Student: What is the target here, and what are the two starting sequences?

Tutor: It is the tRNA threonylcarbamoyladenosine biosynthesis protein TsaE from Polycyclovorans, possibly one domain of it. TsaE proteins are bacterial ATPases that help make a modified base in tRNA.

Student: Then here are the sequences, each numbered from 1.
Target: MSGLTQTLVLPDPDATDALGAALAAGLGPQPLGLIALEGGLGAGKTHLVRSLLRALGVAGPVKSPTYTLVEPYDLPGGGRVLHLDLYRLAAVEDWWGLGLEDEPPDQSLWCVEWPSMAGDALPAARLTISLEAAAGGRVARLRWKDAGDGAAKIVTTHMKIVV
Starting binder: MSLEELVKKRIAELEELKKKISDLAKKQKTMVNIYMLPILLRMIKKAIKALAGAPEEEKKAADEKYRTQFEGMNEVYKLYQSQ

Predicted complex (target, then binder):
Amino acid sequence: MSGLTQTLVLPDPDATDALGAALAAGLGPQPLGLIALEGGLGAGKTHLVRSLLRALGVAGPVKSPTYTLVEPYDLPGGGRVLHLDLYRLAAVEDWWGLGLEDEPPDQSLWCVEWPSMAGDALPAARLTISLEAAAGGRVARLRWKDAGDGAAKIVTTHMKIVV
Amino acid sequence: MSLEELVKKRIAELEELKKKISDLAKKQKTMVNIYMLPILLRMIKKAIKALAGAPEEEKKAADEKYRTQFEGMNEVYKLYQSQ
């Protein structure tokens, strides 16, 4: 079964928030896998991750992992999310110094900004989201590894609210 | 039906859905209640304002846009209502 691709026009920040909420609904209270986030600076990657974390129930501050590279979050349902921003990863070899072997994405959800910086060290993505800034908004392209992923249908249904 | 009447009908439908979503939000204590339903309410308020303020030459395009959005919002509302 080949993957599934969706293209979403996000005209304003409420639409980005809606996508975060739709992803949370599709992934459930103990989300798993790796979401790779592609796009240039200012494309909306961090905003989308924050919206997803809020929708999953993160109540406290959501800090950018720009300097720490990794910010972990415990969810109310017992799940765990790692927000990675690899923009400042100096070399792929430094990946192994992040200590991620105890938190694999079959036991947690990884949200990874700048995934190419890890080269082949990064586990396979369940979902890749490419964000492009556009006049008056953003375009998000979602590529699901598995077309039968149950989260994909839930996201499609919820995003009917965005025009 | 005239374009003016169609836009008035669309606004009425959005107002009714806004009330239903507001009522549902008061009853829900889940993550969806905390985050998704307020997003829907903000989007509905924007749609109503845009339709009410659309100049005559833009009313048809505005109605078509917000008819599509209303249909999607209503589908999501029904999904959450049935939970």

Student: What does the binding site look like?

Tutor: It has three characters. Target Asp12, Asp14 and Asp17 make one side acidic. Beside them, helices rich in small residues, such as Ala18, Ala21, Ala24 and Ala55, leave a shallow greasy surface. The third part is the tail, where His158, Lys160, Ile161 and Val163 mix polar, charged and oily groups. The binder covers all this with its second and third helices.

Student: How are the variants judged?

Tutor: By computation alone: the structures, and every verdict of stronger, weaker or unchanged binding, are calculated, not measured. Each variant is built on the best design so far, the parent, and replaces it only if it is predicted to bind better.

Student: Briefly: M36A with R42A, and binding?

Tutor: Impairs it, by a large predicted margin, so the parent stays. In the parent, binder Met36 lies against target Ala21 and His158, while Arg42 forms salt bridges with Asp14 and Asp17. The variant's modelled pose is too uncertain to read new contacts. Alanine is small and uncharged, so it probably can't replace Met36's bulk or Arg42's charge, but the two losses aren't separated.

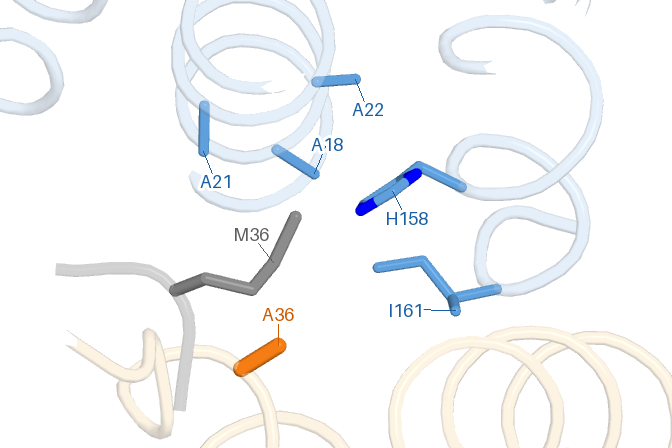
M36A laid onto the earlier design's pose, near target Ala18, Ala21, Ala22, His158 and Ile161 (old side chain gray, new one orange, target residues blue). Throughout, dashed lines are the polar contacts of just the one model drawn; the text follows the consensus of the predictions, so the two can differ.

Student: Is the Y35F, Q69H variant a stronger binder?

Tutor: No, it's predicted to be a much weaker one, and the parent is kept. Binder Tyr35 hydrogen-bonds to target Asp17 and Ser51 and packs among Asp17, Ala21, Ser51, Arg54 and Ala55. Phe35 keeps all that packing but loses both hydrogen bonds, as expected without the hydroxyl. His69 still hydrogen-bonds to the backbone of Ile161, but no longer packs against Val163. Either change could contribute.

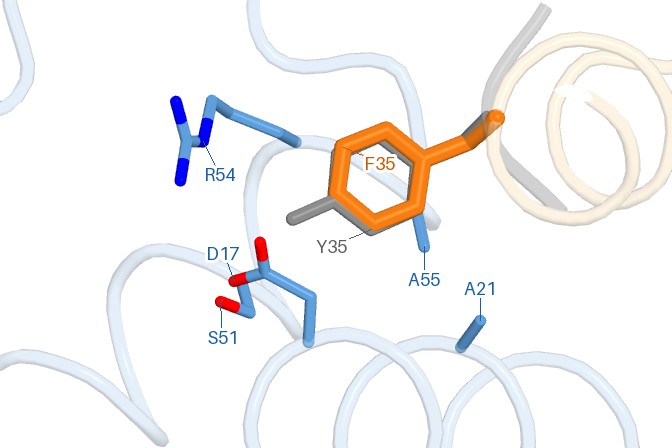
Y35F beside target Asp17, Ala21, Ser51, Arg54 and Ala55.

Student: Would the I39K, Q69W variant bind the target better or worse than the parent?

Tutor: Much worse, according to the prediction; the parent is unchanged. Binder Ile39 sits on target Asp17 and Ala18, and Gln69 reaches the backbone of Ile161 while touching Val163. No dependable contacts can be read for the replacements. Lysine might seem to suit the acidic side, but it probably gives up oily contact at Ala18. Trp69 is also far bulkier than glutamine, so the blame can't be assigned.

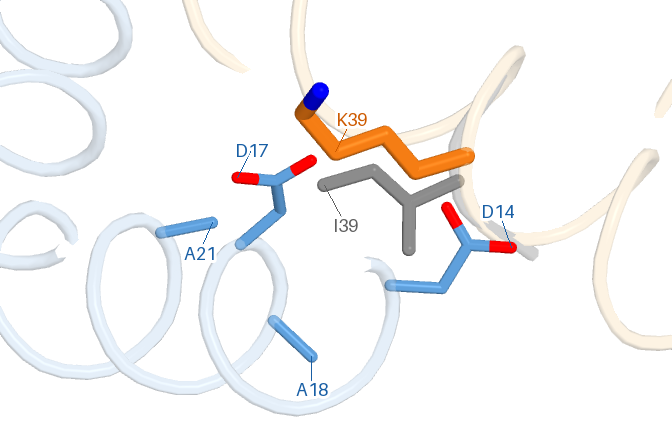
I39K laid onto the earlier design's pose, near target Asp14, Asp17, Ala18 and Ala21.

Student: I'm tempted to drop L40M with Y80F from the panel. Would that mean missing a better binder?

Tutor: No, drop it; predicted binding declines sharply. Binder Leu40 packs against target Ile161, and Tyr80 both packs on His158 and hydrogen-bonds to it. The variant's pose is unreliable. Phenylalanine has no hydroxyl, so losing the His158 hydrogen bond is a plausible cost, though L40M was changed at the same time. The parent carries on.

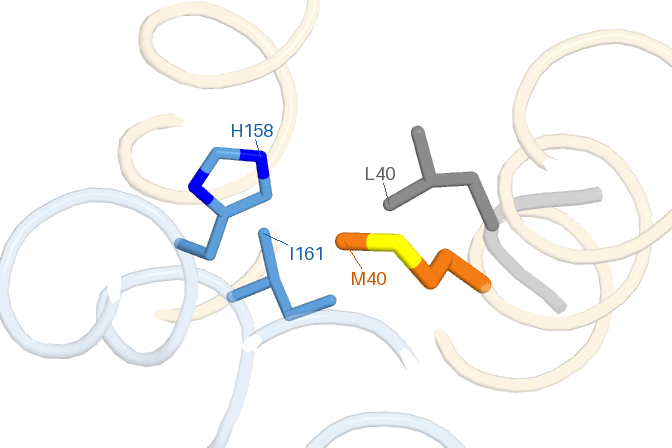
L40M laid onto the earlier design's pose, near target His158 and Ile161.

Student: Briefly: T68V with Q69R, and binding?

Tutor: Impairs it, a clear predicted loss, though not among the most severe so far. Binder Thr68 only grazes target Lys160 and Val163, and Val68 makes no lasting contact. Arg69 loses the hydrogen bond to the backbone of Ile161 and the firm packing on Val163, keeping only marginal contact with the tail. Met36 gains contact with Ala18 and Met43 with Ala15, apparently too little to compensate. The parent remains.

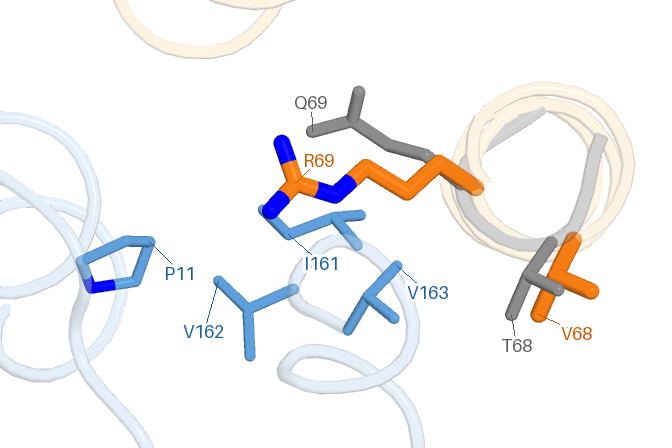
Q69R and T68V near target Pro11, Ile161, Val162 and Val163.

Student: Is the K46R, M73E variant a stronger binder?

Tutor: No, it's a far weaker binder in the prediction, and it isn't adopted. Binder Lys46 makes salt bridges with target Asp12 and Asp14; Met73 packs on Ile161. The new contacts can't be trusted. Arginine keeps the positive charge, whereas glutamate puts a negative charge against an oily residue. That makes M73E the easier suspect, but the pair doesn't prove it.

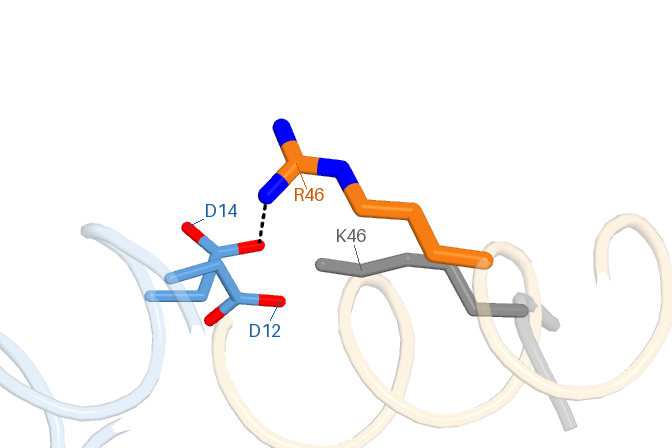
K46R beside target Asp12 and Asp14.

Student: Would the L40S, K65S variant bind better or worse than the parent?

Tutor: Far worse, by prediction, so the parent holds. Binder Leu40 rests on target Ile161, and Lys65 lies along Val163. The variant has no reliable pose. Serine is small and polar, so it likely offers both residues a poorer oily surface, but the share due to each position is unknown.

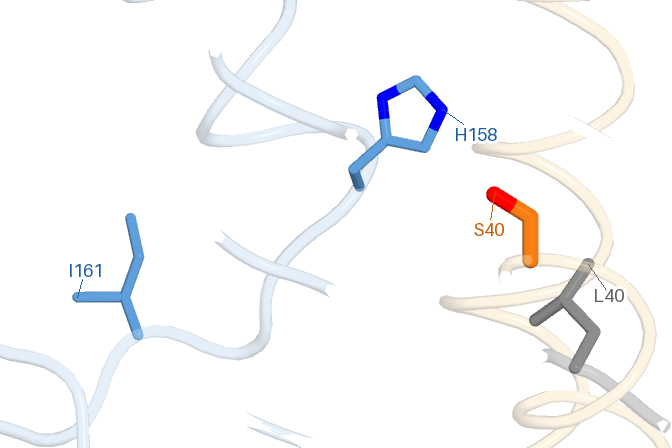
L40S near target His158 and Ile161.

Student: I'm tempted to drop E4K with Y35E. Would I miss a better binder?

Tutor: No, drop it; binding is expected to fall heavily. Binder residue 4 touches nothing on the target before or after. Tyr35, however, loses its hydrogen bonds to Asp17 and Ser51, and Glu35 packs only on Arg54 and Ala55. A negative side chain probably suits the neighbourhood of Asp17 badly. Elsewhere, Val32 gains Ala24, and Gln69 swaps Val163 for Ile161. The parent stays.

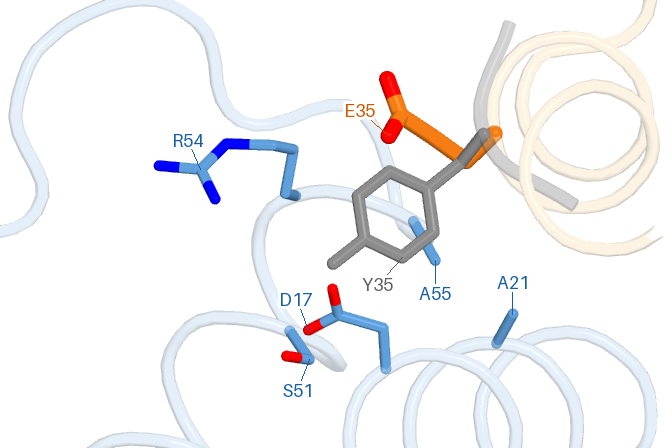
Y35E beside target Asp17, Ala21, Ser51, Arg54 and Ala55.

Student: Briefly: G72K with M73L, and binding?

Tutor: Impairs it, and the predicted drop is large. Binder Gly72 merely brushes target Lys160 and Ile161; Met73 packs on Ile161. With no trustworthy pose, the new contacts are unknown. Lys72 brings length and a positive charge close to the positive Lys160, a likely problem, while M73L is a milder swap between oily side chains. Still, neither was tested alone, and the parent is retained.

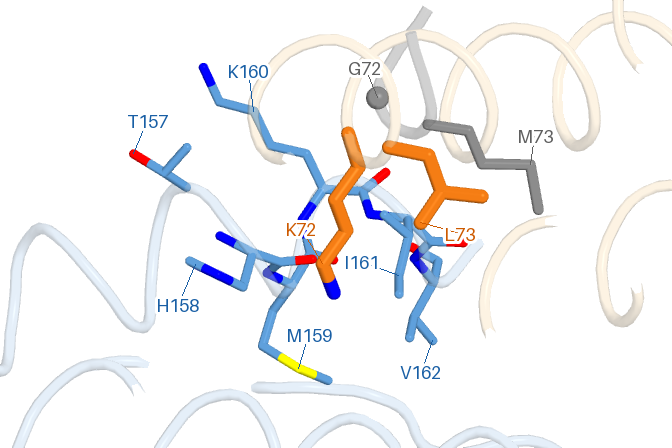
G72K and M73L laid onto the earlier design's pose, near target Thr157, His158, Met159, Lys160, Ile161 and Val162.

Student: Is the L40V, K45E variant a stronger binder?

Tutor: Yes, stronger by prediction, so it becomes the new parent, with Val40 and Glu45 carried forward. The direct contacts don't explain why: Val40 only skims target Ile161, which Leu40 packed against, and residue 45 touches nothing in either version. Nearby, binder Val32 now packs on Ala24 and its backbone hydrogen-bonds with the backbone of Ala55, while Ile39 gains Asp14. Arg42 loses its salt bridge with Asp17. These shifts may help, but the credit can't be divided.

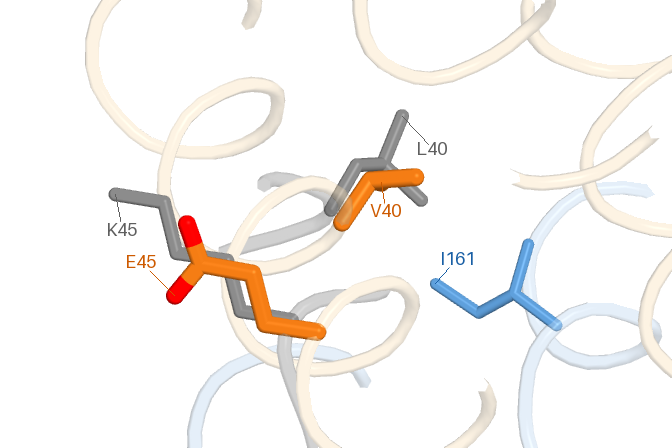
L40V and K45E, with target Ile161.

Student: Would the E4K, V76L variant bind better or worse than this new parent?

Tutor: Better, according to the prediction, so Lys4 and Leu76 are carried forward too. Binder residue 4 again makes no target contact. Val76 and Leu76 both pack on target His158 and Ile161; leucine is larger and may fill that space more fully. E4K also appeared beside Y35E in a much weaker variant, so it doesn't guarantee a gain, and its part here is unresolved.

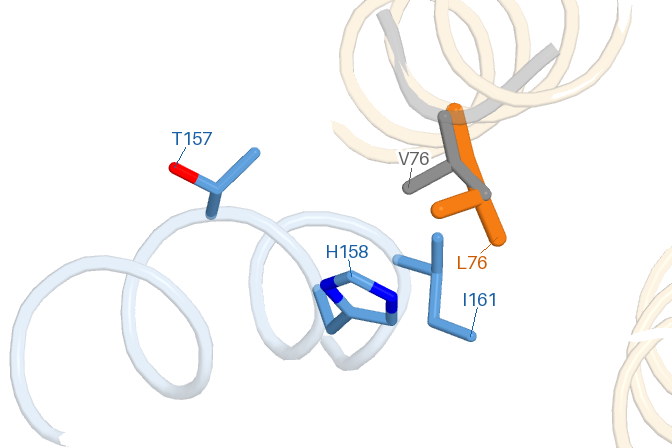
V76L near target Thr157, His158 and Ile161.

Student: I'm tempted to drop E75Y with Y80M. Would that mean missing a better binder?

Tutor: No, drop it; predicted binding falls a long way. Binder Glu75 forms a salt bridge with target Lys160, and Tyr80 packs on His158 and hydrogen-bonds to it. The variant's pose is unclear. Tyr75 carries no negative charge to pair with Lys160, and Met80 has no hydroxyl, so both changes plausibly cost something. The parent is untouched.

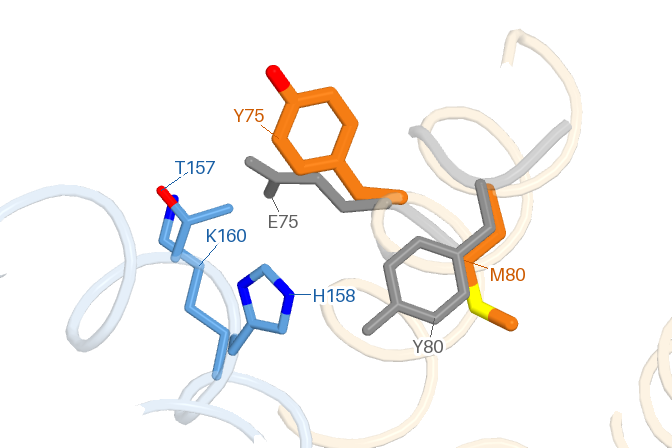
E75Y and Y80M laid onto the earlier design's pose, near target Thr157, His158 and Lys160.

Student: Briefly: Q69Y with L76G, and binding?

Tutor: Impairs it, severely in the prediction. Binder Gln69 hydrogen-bonds to the backbone of target Ile161 and packs on Val163; Leu76 covers His158 and Ile161. The new contacts are unreadable. Glycine has no side chain to cover anything, so L76G is a likely cost, but Q69Y may add to it. The parent stands.

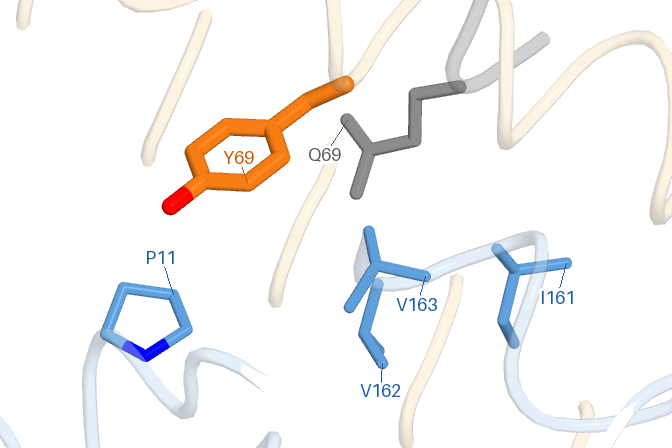
Q69Y near target Pro11, Ile161, Val162 and Val163.

Student: Is the V32I, M43L variant a stronger binder? Both swaps look gentle.

Tutor: No, it's modelled as a much weaker binder, and the parent stays. Ile32 still packs on target Ala24 and Ala25, but the backbone hydrogen bond between residue 32 and Ala55 is gone. Leu43 touches Asp14 and Ile161, just as Met43 did. The lost hydrogen bond may matter, but the contacts don't fully account for so large a drop.

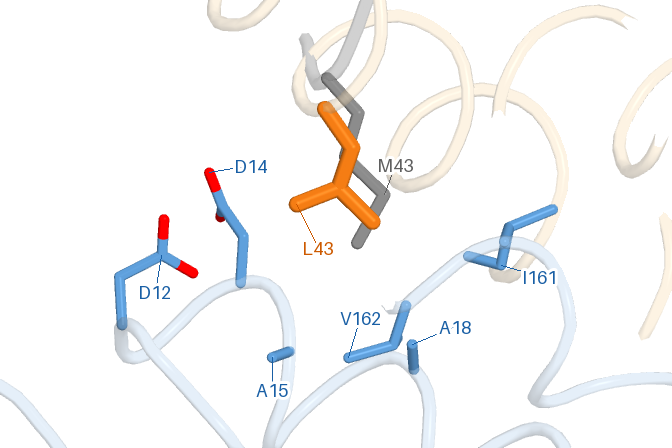
M43L near target Asp12, Asp14, Ala15, Ala18, Ile161 and Val162.

Student: Would the G72S, E75R variant bind better or worse than the parent?

Tutor: Far worse, as predicted, and it is set aside. Binder Gly72 just grazes target Lys160 and Ile161, while Glu75 pairs with Lys160. The pose can't be relied on. Arg75 would place positive charge near positive Lys160, a probable repulsion; G72S might also contribute.

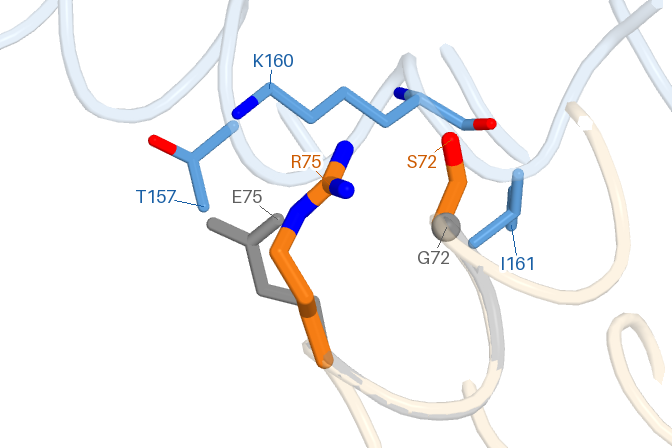
G72S and E75R laid onto the earlier design's pose, near target Thr157, Lys160 and Ile161.

Student: I'm tempted to drop K46R with E75Y. Would I miss a better binder?

Tutor: No, drop it; a large decline is predicted, and the parent is kept. Binder Lys46 bridges to target Asp12 and Asp14, and Glu75 to Lys160. No firm contacts emerge for the variant. Tyr75 again removes the negative charge facing Lys160, a reasonable suspect, though K46R isn't cleared.

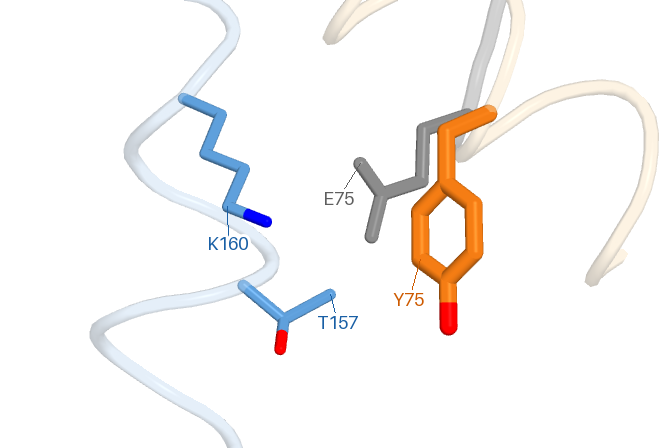
E75Y laid onto the earlier design's pose, near target Thr157 and Lys160.

Student: So which design is the overall best?

Tutor: The one carrying E4K, L40V, K45E and V76L. It is predicted to bind far better than the starting design.
Final binder: MSLKELVKKRIAELEELKKKISDLAKKQKTMVNIYMLPIVLRMIEKAIKALAGAPEEEKKAADEKYRTQFEGMNELYKLYQSQ

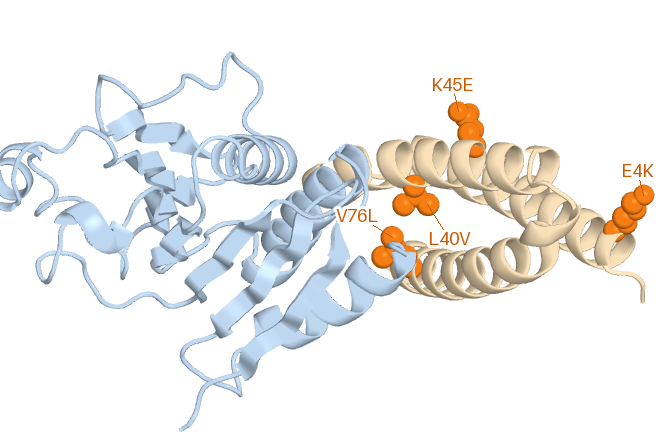
The whole final complex, with the target pale blue, the binder pale orange, and the side chains that differ from the start as orange spheres.

Student: What does this target want from a binder?

Tutor: The predictions favor matching each part of the site. Against acidic Asp12, Asp14 and Asp17, keep positive side chains at binder positions 42 and 46. Lysine is the safer choice at 46, since both variants with arginine there fell, though each had a second change. Among the small helical residues, keep Tyr35, which combines packing with hydrogen bonding; phenylalanine and glutamate both came out in weaker variants. Keep oily Val32, Met36, Ile39 and Met43 around it.

Student: And along the tail?

Tutor: Keep a negative charge at 75 for Lys160, Tyr80 for His158, and oily side chains at 73 and 76, with leucine at 76 in the best design. Keep Gln69 too: histidine, tryptophan, arginine and tyrosine all appeared in weaker variants. Leave Gly72 small, and Lys65 in place along Val163. Position 40 is subtler: valine appears in an improved variant, methionine and serine in weakened ones, and contacts alone don't say why.

Student: What should I avoid?

Tutor: Avoid negative charge near the aspartates, positive charge near Lys160, and trimming side chains that cover oily surface. Don't assume a similar-looking swap is safe, either. Nearly all these lessons come from paired substitutions, so treat them as strong hints, best checked one change at a time.